Client: My binder covers a largely helical stretch of a DUF4440 domain-containing protein from Actinomycetes. What is that surface like?

The target: GPQRREPAPAVAEPAAPSAPAAETVELDLFDDLLTASESDEDVVKRLERELVEPAVRADSARVAALLHPDFEEIGRSGRLWGRDAILEALAEEDAPAAELAVLGTERIGADAILLTARTVDDRGASLRSSLWLRVGGRWRLRFHQGTPEA

The starting binder: NPELEALRRSFVALAISQGFSRATAERLFARLVKAGRANGNTIAEMRRIGTVSLLQLAEHRRRRQRRQRQ

Backbone model:
């Protein structure tokens, strides 16, 4: 959501001086450390969140970039879907907004992370599992299944 | 947002404990929030990433200070 907007005092005080040069170097280093501190699990969680965003789901190129070439999904009806079939289905979807909470991640191989999550949308809650594989330096979704929560 | 305010308090307190001034701690927190929003991080993820990154920054500062004394 939007950041809290501070009231703007028109003439309350002069502009604060810029951070000292040494502090600016530390702040820029901190930016780099923030990026470097993302674990593989953090990356996979972020990508999982992207896939539930309506704007991403409506953009076939963005979804395709996140899917493994051999991606498969078991749908709510019990049907097995391949990568191209899912991309076609998403192109026709009117995706509702959904909230996603990651329940856990488990590294099951050097390039494999299992993720479990709960989503809530206007139809209710679902529990989901996702297998993420790192291929060519990029994490890609290899398998997904979601089941309505009991 | 109460969760974000709780994160700010704990992060700033940790930064001060590592020797950063309150002003610097607040600026570091602003960088953490900016990065977290850009990446879609939850508050819990920001707390973990922020803590690791802050401790590494503090260690870097200590290494630089030791080098300057040698």
């Amino acid at each position: 959501g939007p950041q809290r907007r501070e009231p703007a005092p028109a003439v309350a005080e002069p502009a604060a001086p810029s951070a000292p040069a040494a502090e600016t170097v530390e702040l820029d280093l901190f930016d780099d450390l923030l990026t470097a501190s993302e674990s593989d699990e953090d990356v996979v969680k972020r990508l999982e969140r992207e896939l539930v965003e309506p704007a991403v789901r409506a953009d076939s190129a963005r979804v395709a970039a996140l899917l493994h070439p051999d991606f498969e999904e078991i749908g709510r009806s019990g049907r097995l879907w391949g990568r191209d079939a899912i991309l076609e289905a998403l192109a026709e979807e009117d995706a509702p907004a959904a909230e996603l909470a990651v329940l856990g991640t488990e590294r099951i191989g050097a390039d494999a992370i299992l993720l479990t999550a709960r989503t809530v949308d206007d139809r209710g809650a679902s529990l989901r599992s996702s297998l993420w594989l790192r291929v060519g330096g990029r994490w890609r979704l290899r398998f997904h299944q979601g089941t309505p929560e009991a | 947002n109460p969760e974000l305010e709780a994160l700010r308090r704990s992060f700033v307190a940790l930064a001060i404990s590592q020797g950063f001034s309150r002003a610097t701690a607040e600026r570091l927190f602003a960088r953490l929030v900016k990065a977290g929003r850009a990446n879609g991080n939850t508050i819990a993820e920001m707390r973990r990433i922020g803590t690791v990154s802050l401790l590494q920054l503090a260690e870097h500062r200590r290494r630089r200070q030791r080098r300057q004394r040698q």

Consultant: The target offers a hydrophobic strip of Leu27, Leu29, Phe30, Leu33 and Leu34, bordered by acidic residues such as Glu23, Glu26, Asp31 and Asp42. The binder meets it mainly with its second and third helices. Every structure and outcome here is predicted, and none is measured.

Client: The first round is N41F. The binder's Asn41 sits in a loop, with no steady target contact.

Consultant: Predicted binding is unchanged. The ring only grazes the target's Glu38, probably too little to matter, so the starting sequence remains the working design.

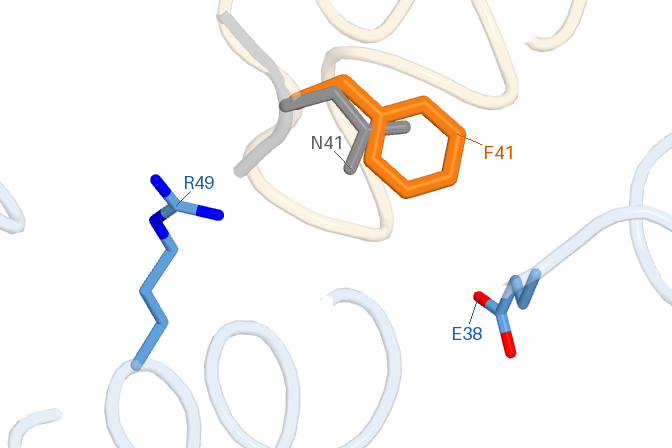
N41F near the target's Glu38 and Arg49, with the old side chain gray, the new one orange and target residues blue. Throughout, dashed lines are the polar contacts of just the one model drawn; the text follows the consensus of the predictions, so the two can differ.

Client: What about N1D/R27K/L28M? The binder's terminal Asn1 has no lasting contact. In helix two, Arg27 lies against the target's Glu23 and Leu27, forming a salt bridge with the glutamate, while Leu28 touches the target's Leu27 and Phe30.

Consultant: The set is predicted to be harmless, but offers no gain and is left out. Lysine keeps the positive charge, methionine stays hydrophobic, and both reproduce the old contacts. Asp1 stays off the interface.

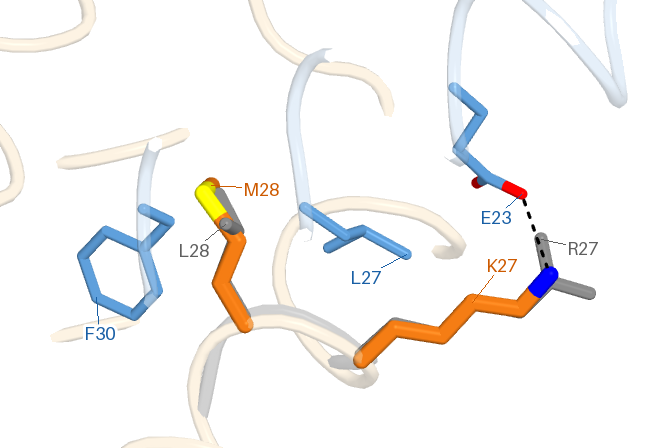
R27K/L28M beside the target's Glu23, Leu27 and Phe30.

Client: And R27Y/E45D/R48N? Besides Arg27, this replaces two residues in the binder's third helix: Glu45, close to the like-charged target Asp42, and Arg48, which pairs with that aspartate.

Consultant: The modelled interaction gets weaker, so the set is dropped. Tyr27 touches the target's Leu27 but loses Glu23, Asn48 finds no partner, and Asp45 still faces a negative charge. The binder's Arg31 also loses the target's Asp28, and its Ile49 leaves Leu34. Lost charge pairing is a plausible cause, though no single replacement can be blamed.

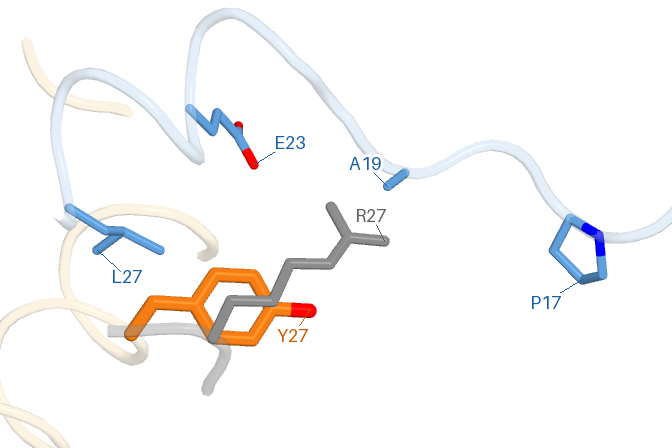
R27Y with the target's Pro17, Ala19, Glu23 and Leu27.

Client: What does G40Q do? The binder's Gly40, in a loop, just brushes the target's Arg49.

Consultant: By the model, binding is about as likely as before. Glutamine skims the target's Arg49, Glu50 and Glu53, apparently without gripping any. Glycine stays.

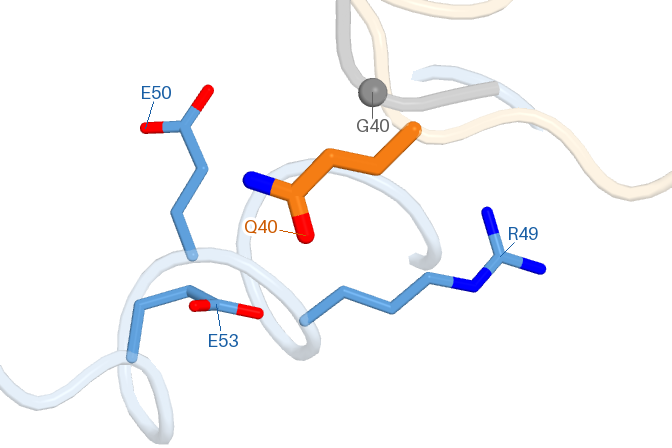
G40Q near the target's Arg49, Glu50 and Glu53.

Client: How about N39Y? Asn39, in the binder's second helix, makes glancing contact with the target's Glu38 and Arg46.

Consultant: It is predicted to be tolerated, with no advantage, and is not adopted. Tyrosine rests against both residues and hydrogen-bonds to Glu38. Those contacts don't explain the lack of gain.

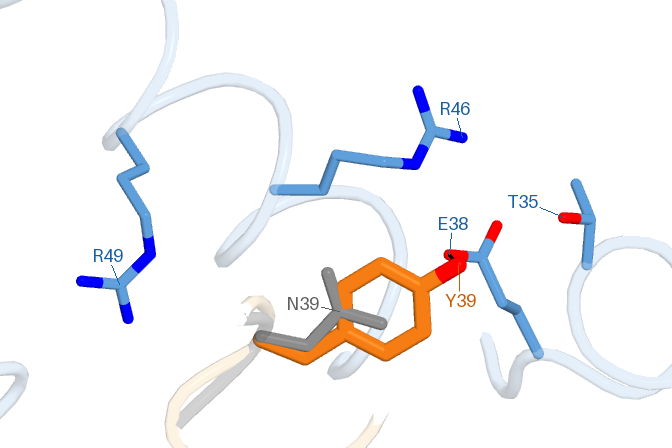
N39Y among the target's Thr35, Glu38, Arg46 and Arg49.

Client: Then V52K? Val52, in the binder's third helix, hardly reaches the target's Ser37.

Consultant: Predicted binding is stronger, and Lys52 enters the working design. It lies against Ser37, while the binder's Ser53 gains a hydrogen bond to the target's Leu34 backbone. A longer side chain with a polar tip may suit this polar spot better than valine.

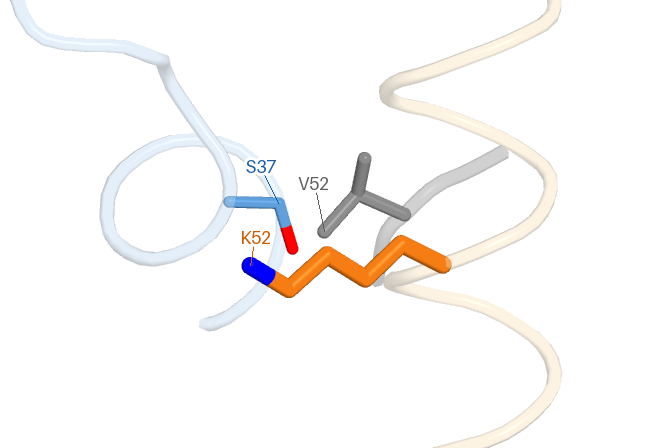
V52K beside the target's Ser37.

Client: What about S53K? The binder's Ser53 nestles against the target's Phe30, Leu33 and Leu34, hydrogen-bonding to both leucine backbones and to Ser37.

Consultant: This is predicted to be damaging, so serine stays. Lysine keeps the hydrophobic neighbours, but of those hydrogen bonds only the one to Leu33 survives. Although the binder's Ala35 gains a contact, its Arg48, Ile49 and Lys52 lose theirs, suggesting that a long side chain displaces the helix.

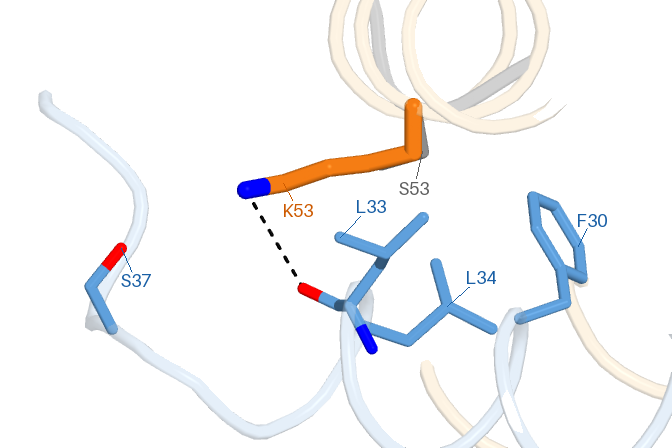
S53K against the target's Phe30, Leu33, Leu34 and Ser37.

Client: And I49E? Ile49, in the binder's third helix, leans on the target's Leu34.

Consultant: The design is less likely to bind, by the model, and is discarded. Glutamate gives up Leu34 and sits near the target's Asp42, which loses its salt bridge to the binder's Arg48. Trading hydrophobic contact for charge repulsion probably accounts for it.

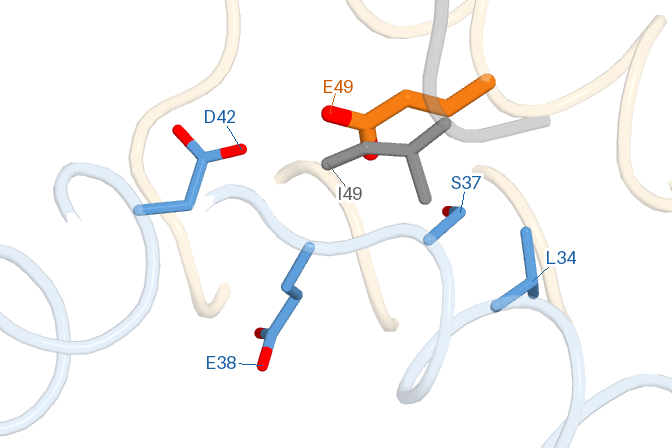
I49E with the target's Leu34, Ser37, Glu38 and Asp42.

Client: How does S53M fare, replacing that same hydrogen-bonding serine on the binder?

Consultant: Predicted binding is weaker, and the working design stands. Methionine touches the target's Phe30, Leu33 and Leu34 but makes none of serine's hydrogen bonds, and contacts elsewhere rearrange. With charged and uncharged long side chains both faring poorly, space here seems limited.

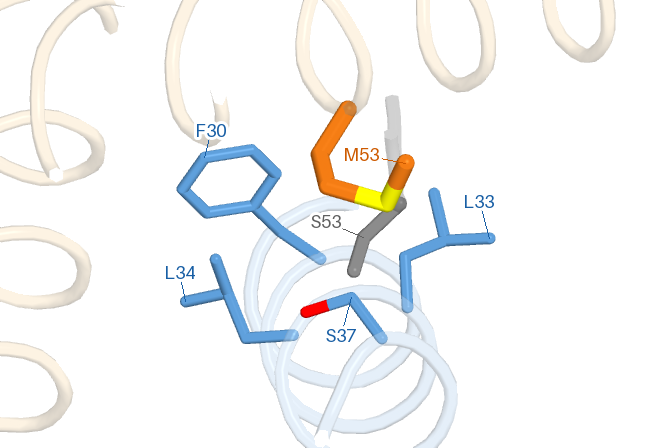
S53M against the target's Phe30, Leu33, Leu34 and Ser37.

Client: What of K52E/S53A/H60F, all in the binder's third helix? Lys52 touches the target's Ser37, Ser53 sits as before, and His60 rests on the target's Leu29.

Consultant: Together they are predicted to be advantageous, and all are carried forward. Glu52 keeps Ser37, so a positive charge seems unnecessary there. Ala53 fits against the target's Phe30, Leu33 and Leu34 without serine's side-chain hydrogen bonding, Phe60 covers Leu29, and the binder's Ile49 gains the target's Asp42. A better hydrophobic match may be responsible, but the credit belongs to the set.

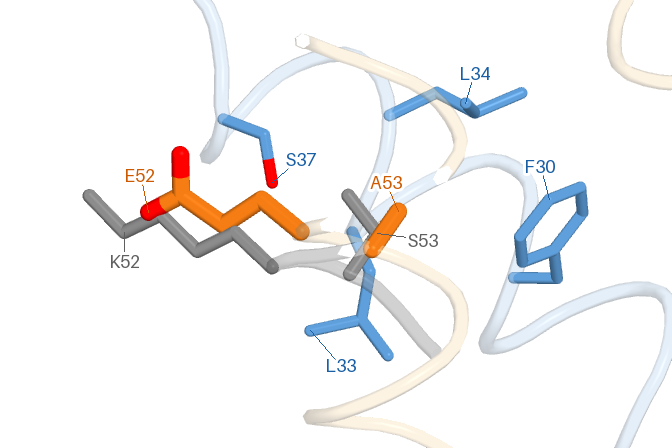
K52E/S53A with the target's Phe30, Leu33, Leu34 and Ser37.

Client: And A35H/N39Y/N41F? Ala35, in the binder's second helix, grazes the target's Leu34. Asn39 now touches the target's Arg46, and Asn41 still has no steady partner.

Consultant: The modelled interaction gets stronger, and all three join the working design. His35 meets the target's Leu34 and hydrogen-bonds to Glu38. Tyr39 lies on the target's Arg46, its backbone bonding to Arg49, while Phe41 rests on Asp42 and Lys45. Rings can pack against the carbon stems of charged side chains. N39Y and N41F each made no difference alone, so the gain could reflect histidine, cooperation or the intervening replacements.

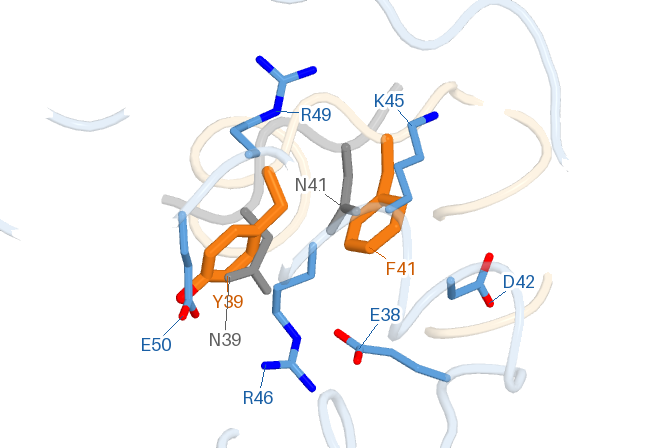
N39Y/N41F with the target's Glu38, Asp42, Lys45, Arg46, Arg49 and Glu50.

Client: What about L28N/E52N/L54D? The binder's Leu28 touches the target's Leu27 and Phe30, Glu52 touches Ser37, and Leu54, in helix three, only skims Phe30.

Consultant: Predicted binding holds steady, and the set is not kept. Asn28 retains only Phe30, while Asn52 and Asp54 make faint contact. The binder's Arg27 loses the target's Glu23, but its Leu32 gains Leu34. That gain might offset the losses, though the contacts give no clear explanation.

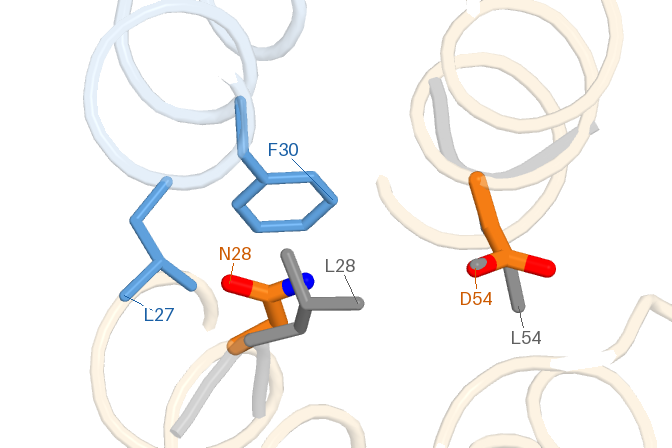
L28N/L54D near the target's Leu27 and Phe30.

Client: Then E45G/E52I/R61K, in the binder's third helix? Glu45, though near the target's Asp42, now pairs with its Lys45. Glu52 touches Ser37, and Arg61 pairs with the target's Glu26.

Consultant: The combination is predicted to be harmful and is rejected. Ile52 keeps Ser37, but Gly45 has no contact and Lys61 scarcely reaches Glu26. The binder's Phe41 and Ile49 also shift partners. The missing salt bridges may matter, as may glycine's tendency to loosen a helix.

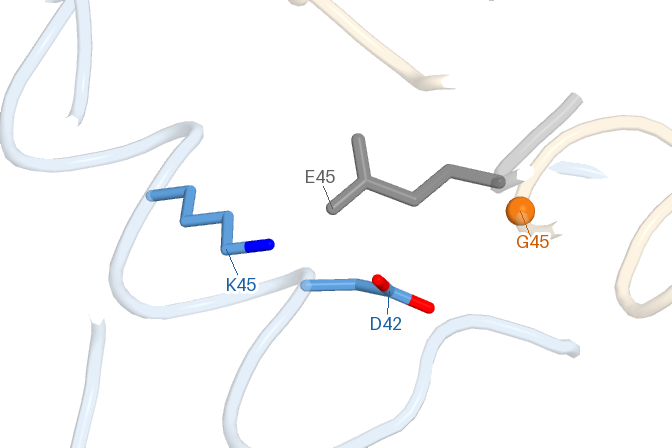
E45G beside the target's Asp42 and Lys45.

Client: What does A38R do? Ala38, in the binder's second helix, lightly touches the target's Arg49.

Consultant: By the model, this design is more likely to bind, and it becomes the working design. Arg38 forms a salt bridge with the target's Glu53, and its backbone hydrogen-bonds to Arg49. Arginine's length probably brings a positive charge within reach of an acid that alanine cannot engage.

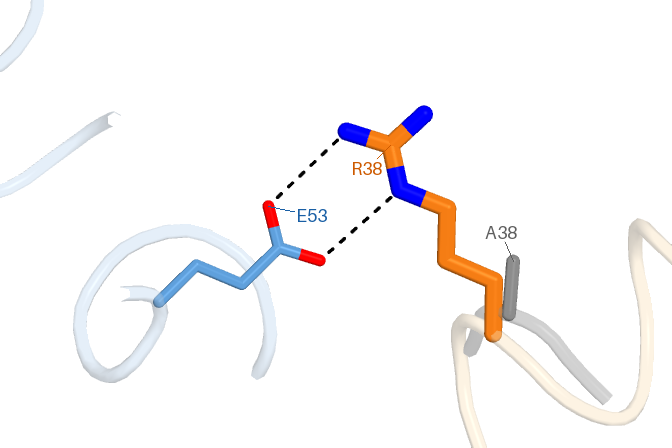
A38R with the target's Glu53.

Client: And Q56L? Gln56, in the binder's third helix, lies against the target's Leu33.

Consultant: The modelled interaction stays much the same, so glutamine remains. Leucine makes the same contact, suggesting that glutamine's carbon stem already does the job.

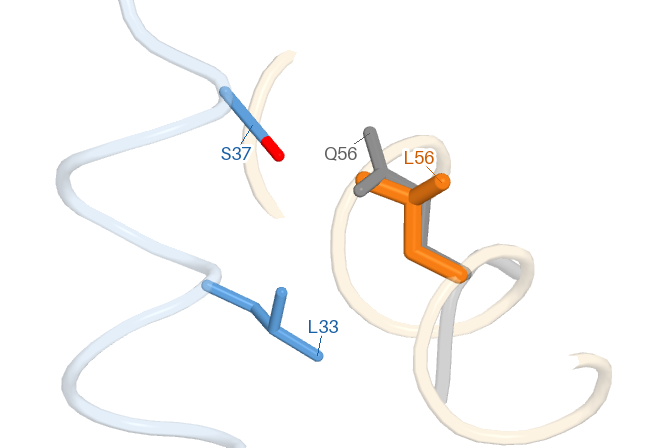
Q56L near the target's Leu33 and Ser37.

Client: How about Y39I/E45Q/A53G? The binder's Tyr39 lies on the target's Arg46 and Arg49, and Glu45 pairs with Lys45 near Asp42. Ala53 touches the target's Phe30, Leu33 and Leu34, its backbone bonding to Ser37.

Consultant: Predicted binding is far weaker, and none is kept. Ile39 retains Arg46 and forms a backbone bond to Arg49, but Gln45 and Gly53 barely meet the target. The binder's Arg38 loses both its partners, and Phe41 loses the target's Lys45. Removing a ring, a charge and a snug methyl group together probably unsettles the interface, though their shares cannot be separated.

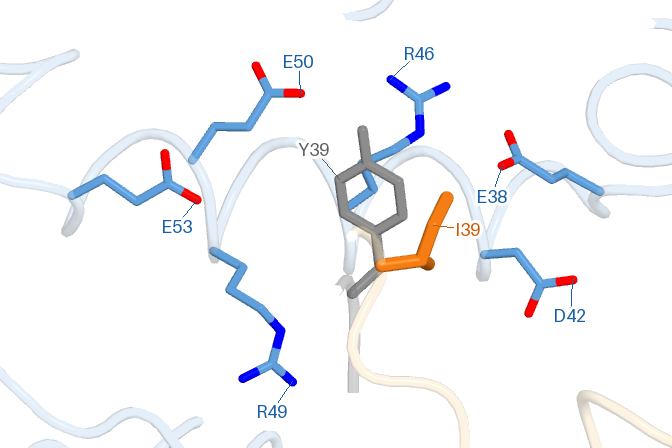
Y39I with the target's Glu38, Asp42, Arg46, Arg49, Glu50 and Glu53.

Client: And F41L? The binder's loop residue Phe41 rests on the target's Asp42 and Lys45.

Consultant: The modelled interaction gets much weaker, so phenylalanine stays. Leucine holds no steady contact, the binder's Arg38 loses its bond to the target's Arg49, and its Ile49 leaves Glu38. In this setting the broad ring seems to brace the neighbouring contacts, which hydrophobicity alone cannot do.

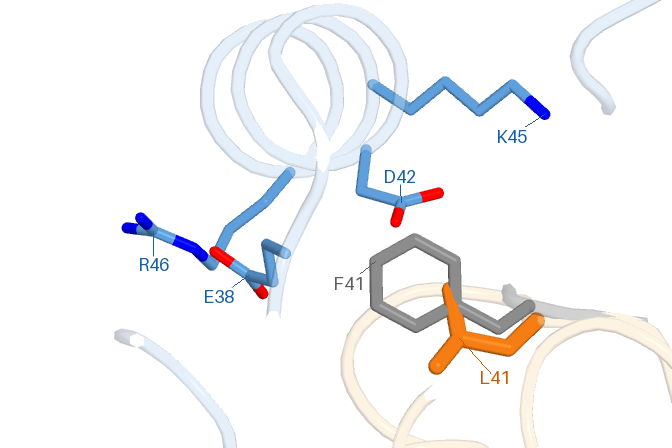
F41L with the target's Glu38, Asp42, Lys45 and Arg46.

Client: Which design comes out best overall?

Consultant: The working design, carrying A35H/A38R/N39Y/N41F/V52E/S53A/H60F. Its interface is confidently modelled, and predicted binding is far stronger than at the start.

Its sequence: NPELEALRRSFVALAISQGFSRATAERLFARLVKHGRRYGFTIAEMRRIGTEALLQLAEFRRRRQRRQRQ

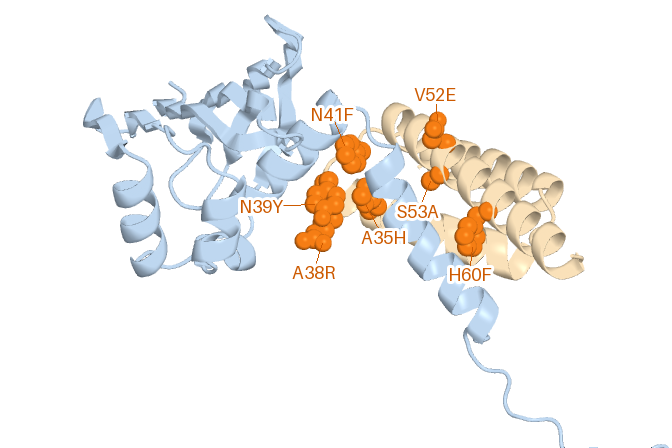
The final complex, with the target pale blue, the binder pale orange and side chains that differ from the start as orange spheres.

Client: So what does this target want from a binder?

Consultant: The predictions favor covering its hydrophobic strip with the binder's Phe11, Leu28, Ile49, Leu57 and Phe60, around a small residue at position 53, alanine in the best design. Binder positions 28 and 56 seem flexible, and 52 suits a long polar side chain of either charge.

Around the strip, they favor complementary charges: the binder's Arg27, Arg31, Arg38, Arg48 and Arg61 face the target's Glu23, Asp28 and Asp31, Glu53, Asp42 and Glu26, respectively, while binder Glu45 meets target Lys45. Of these, only Arg38 is tested alone. They also favor the binder's His35, Tyr39 and Phe41 as a group, with good evidence for the ring at 41 once its neighbours are in place.

On the binder, the predictions argue against long side chains at 53, an acid at 49 and leucine at 41. Less certainly, they discourage glycine at 45 or 53 and giving up several salt bridges at once.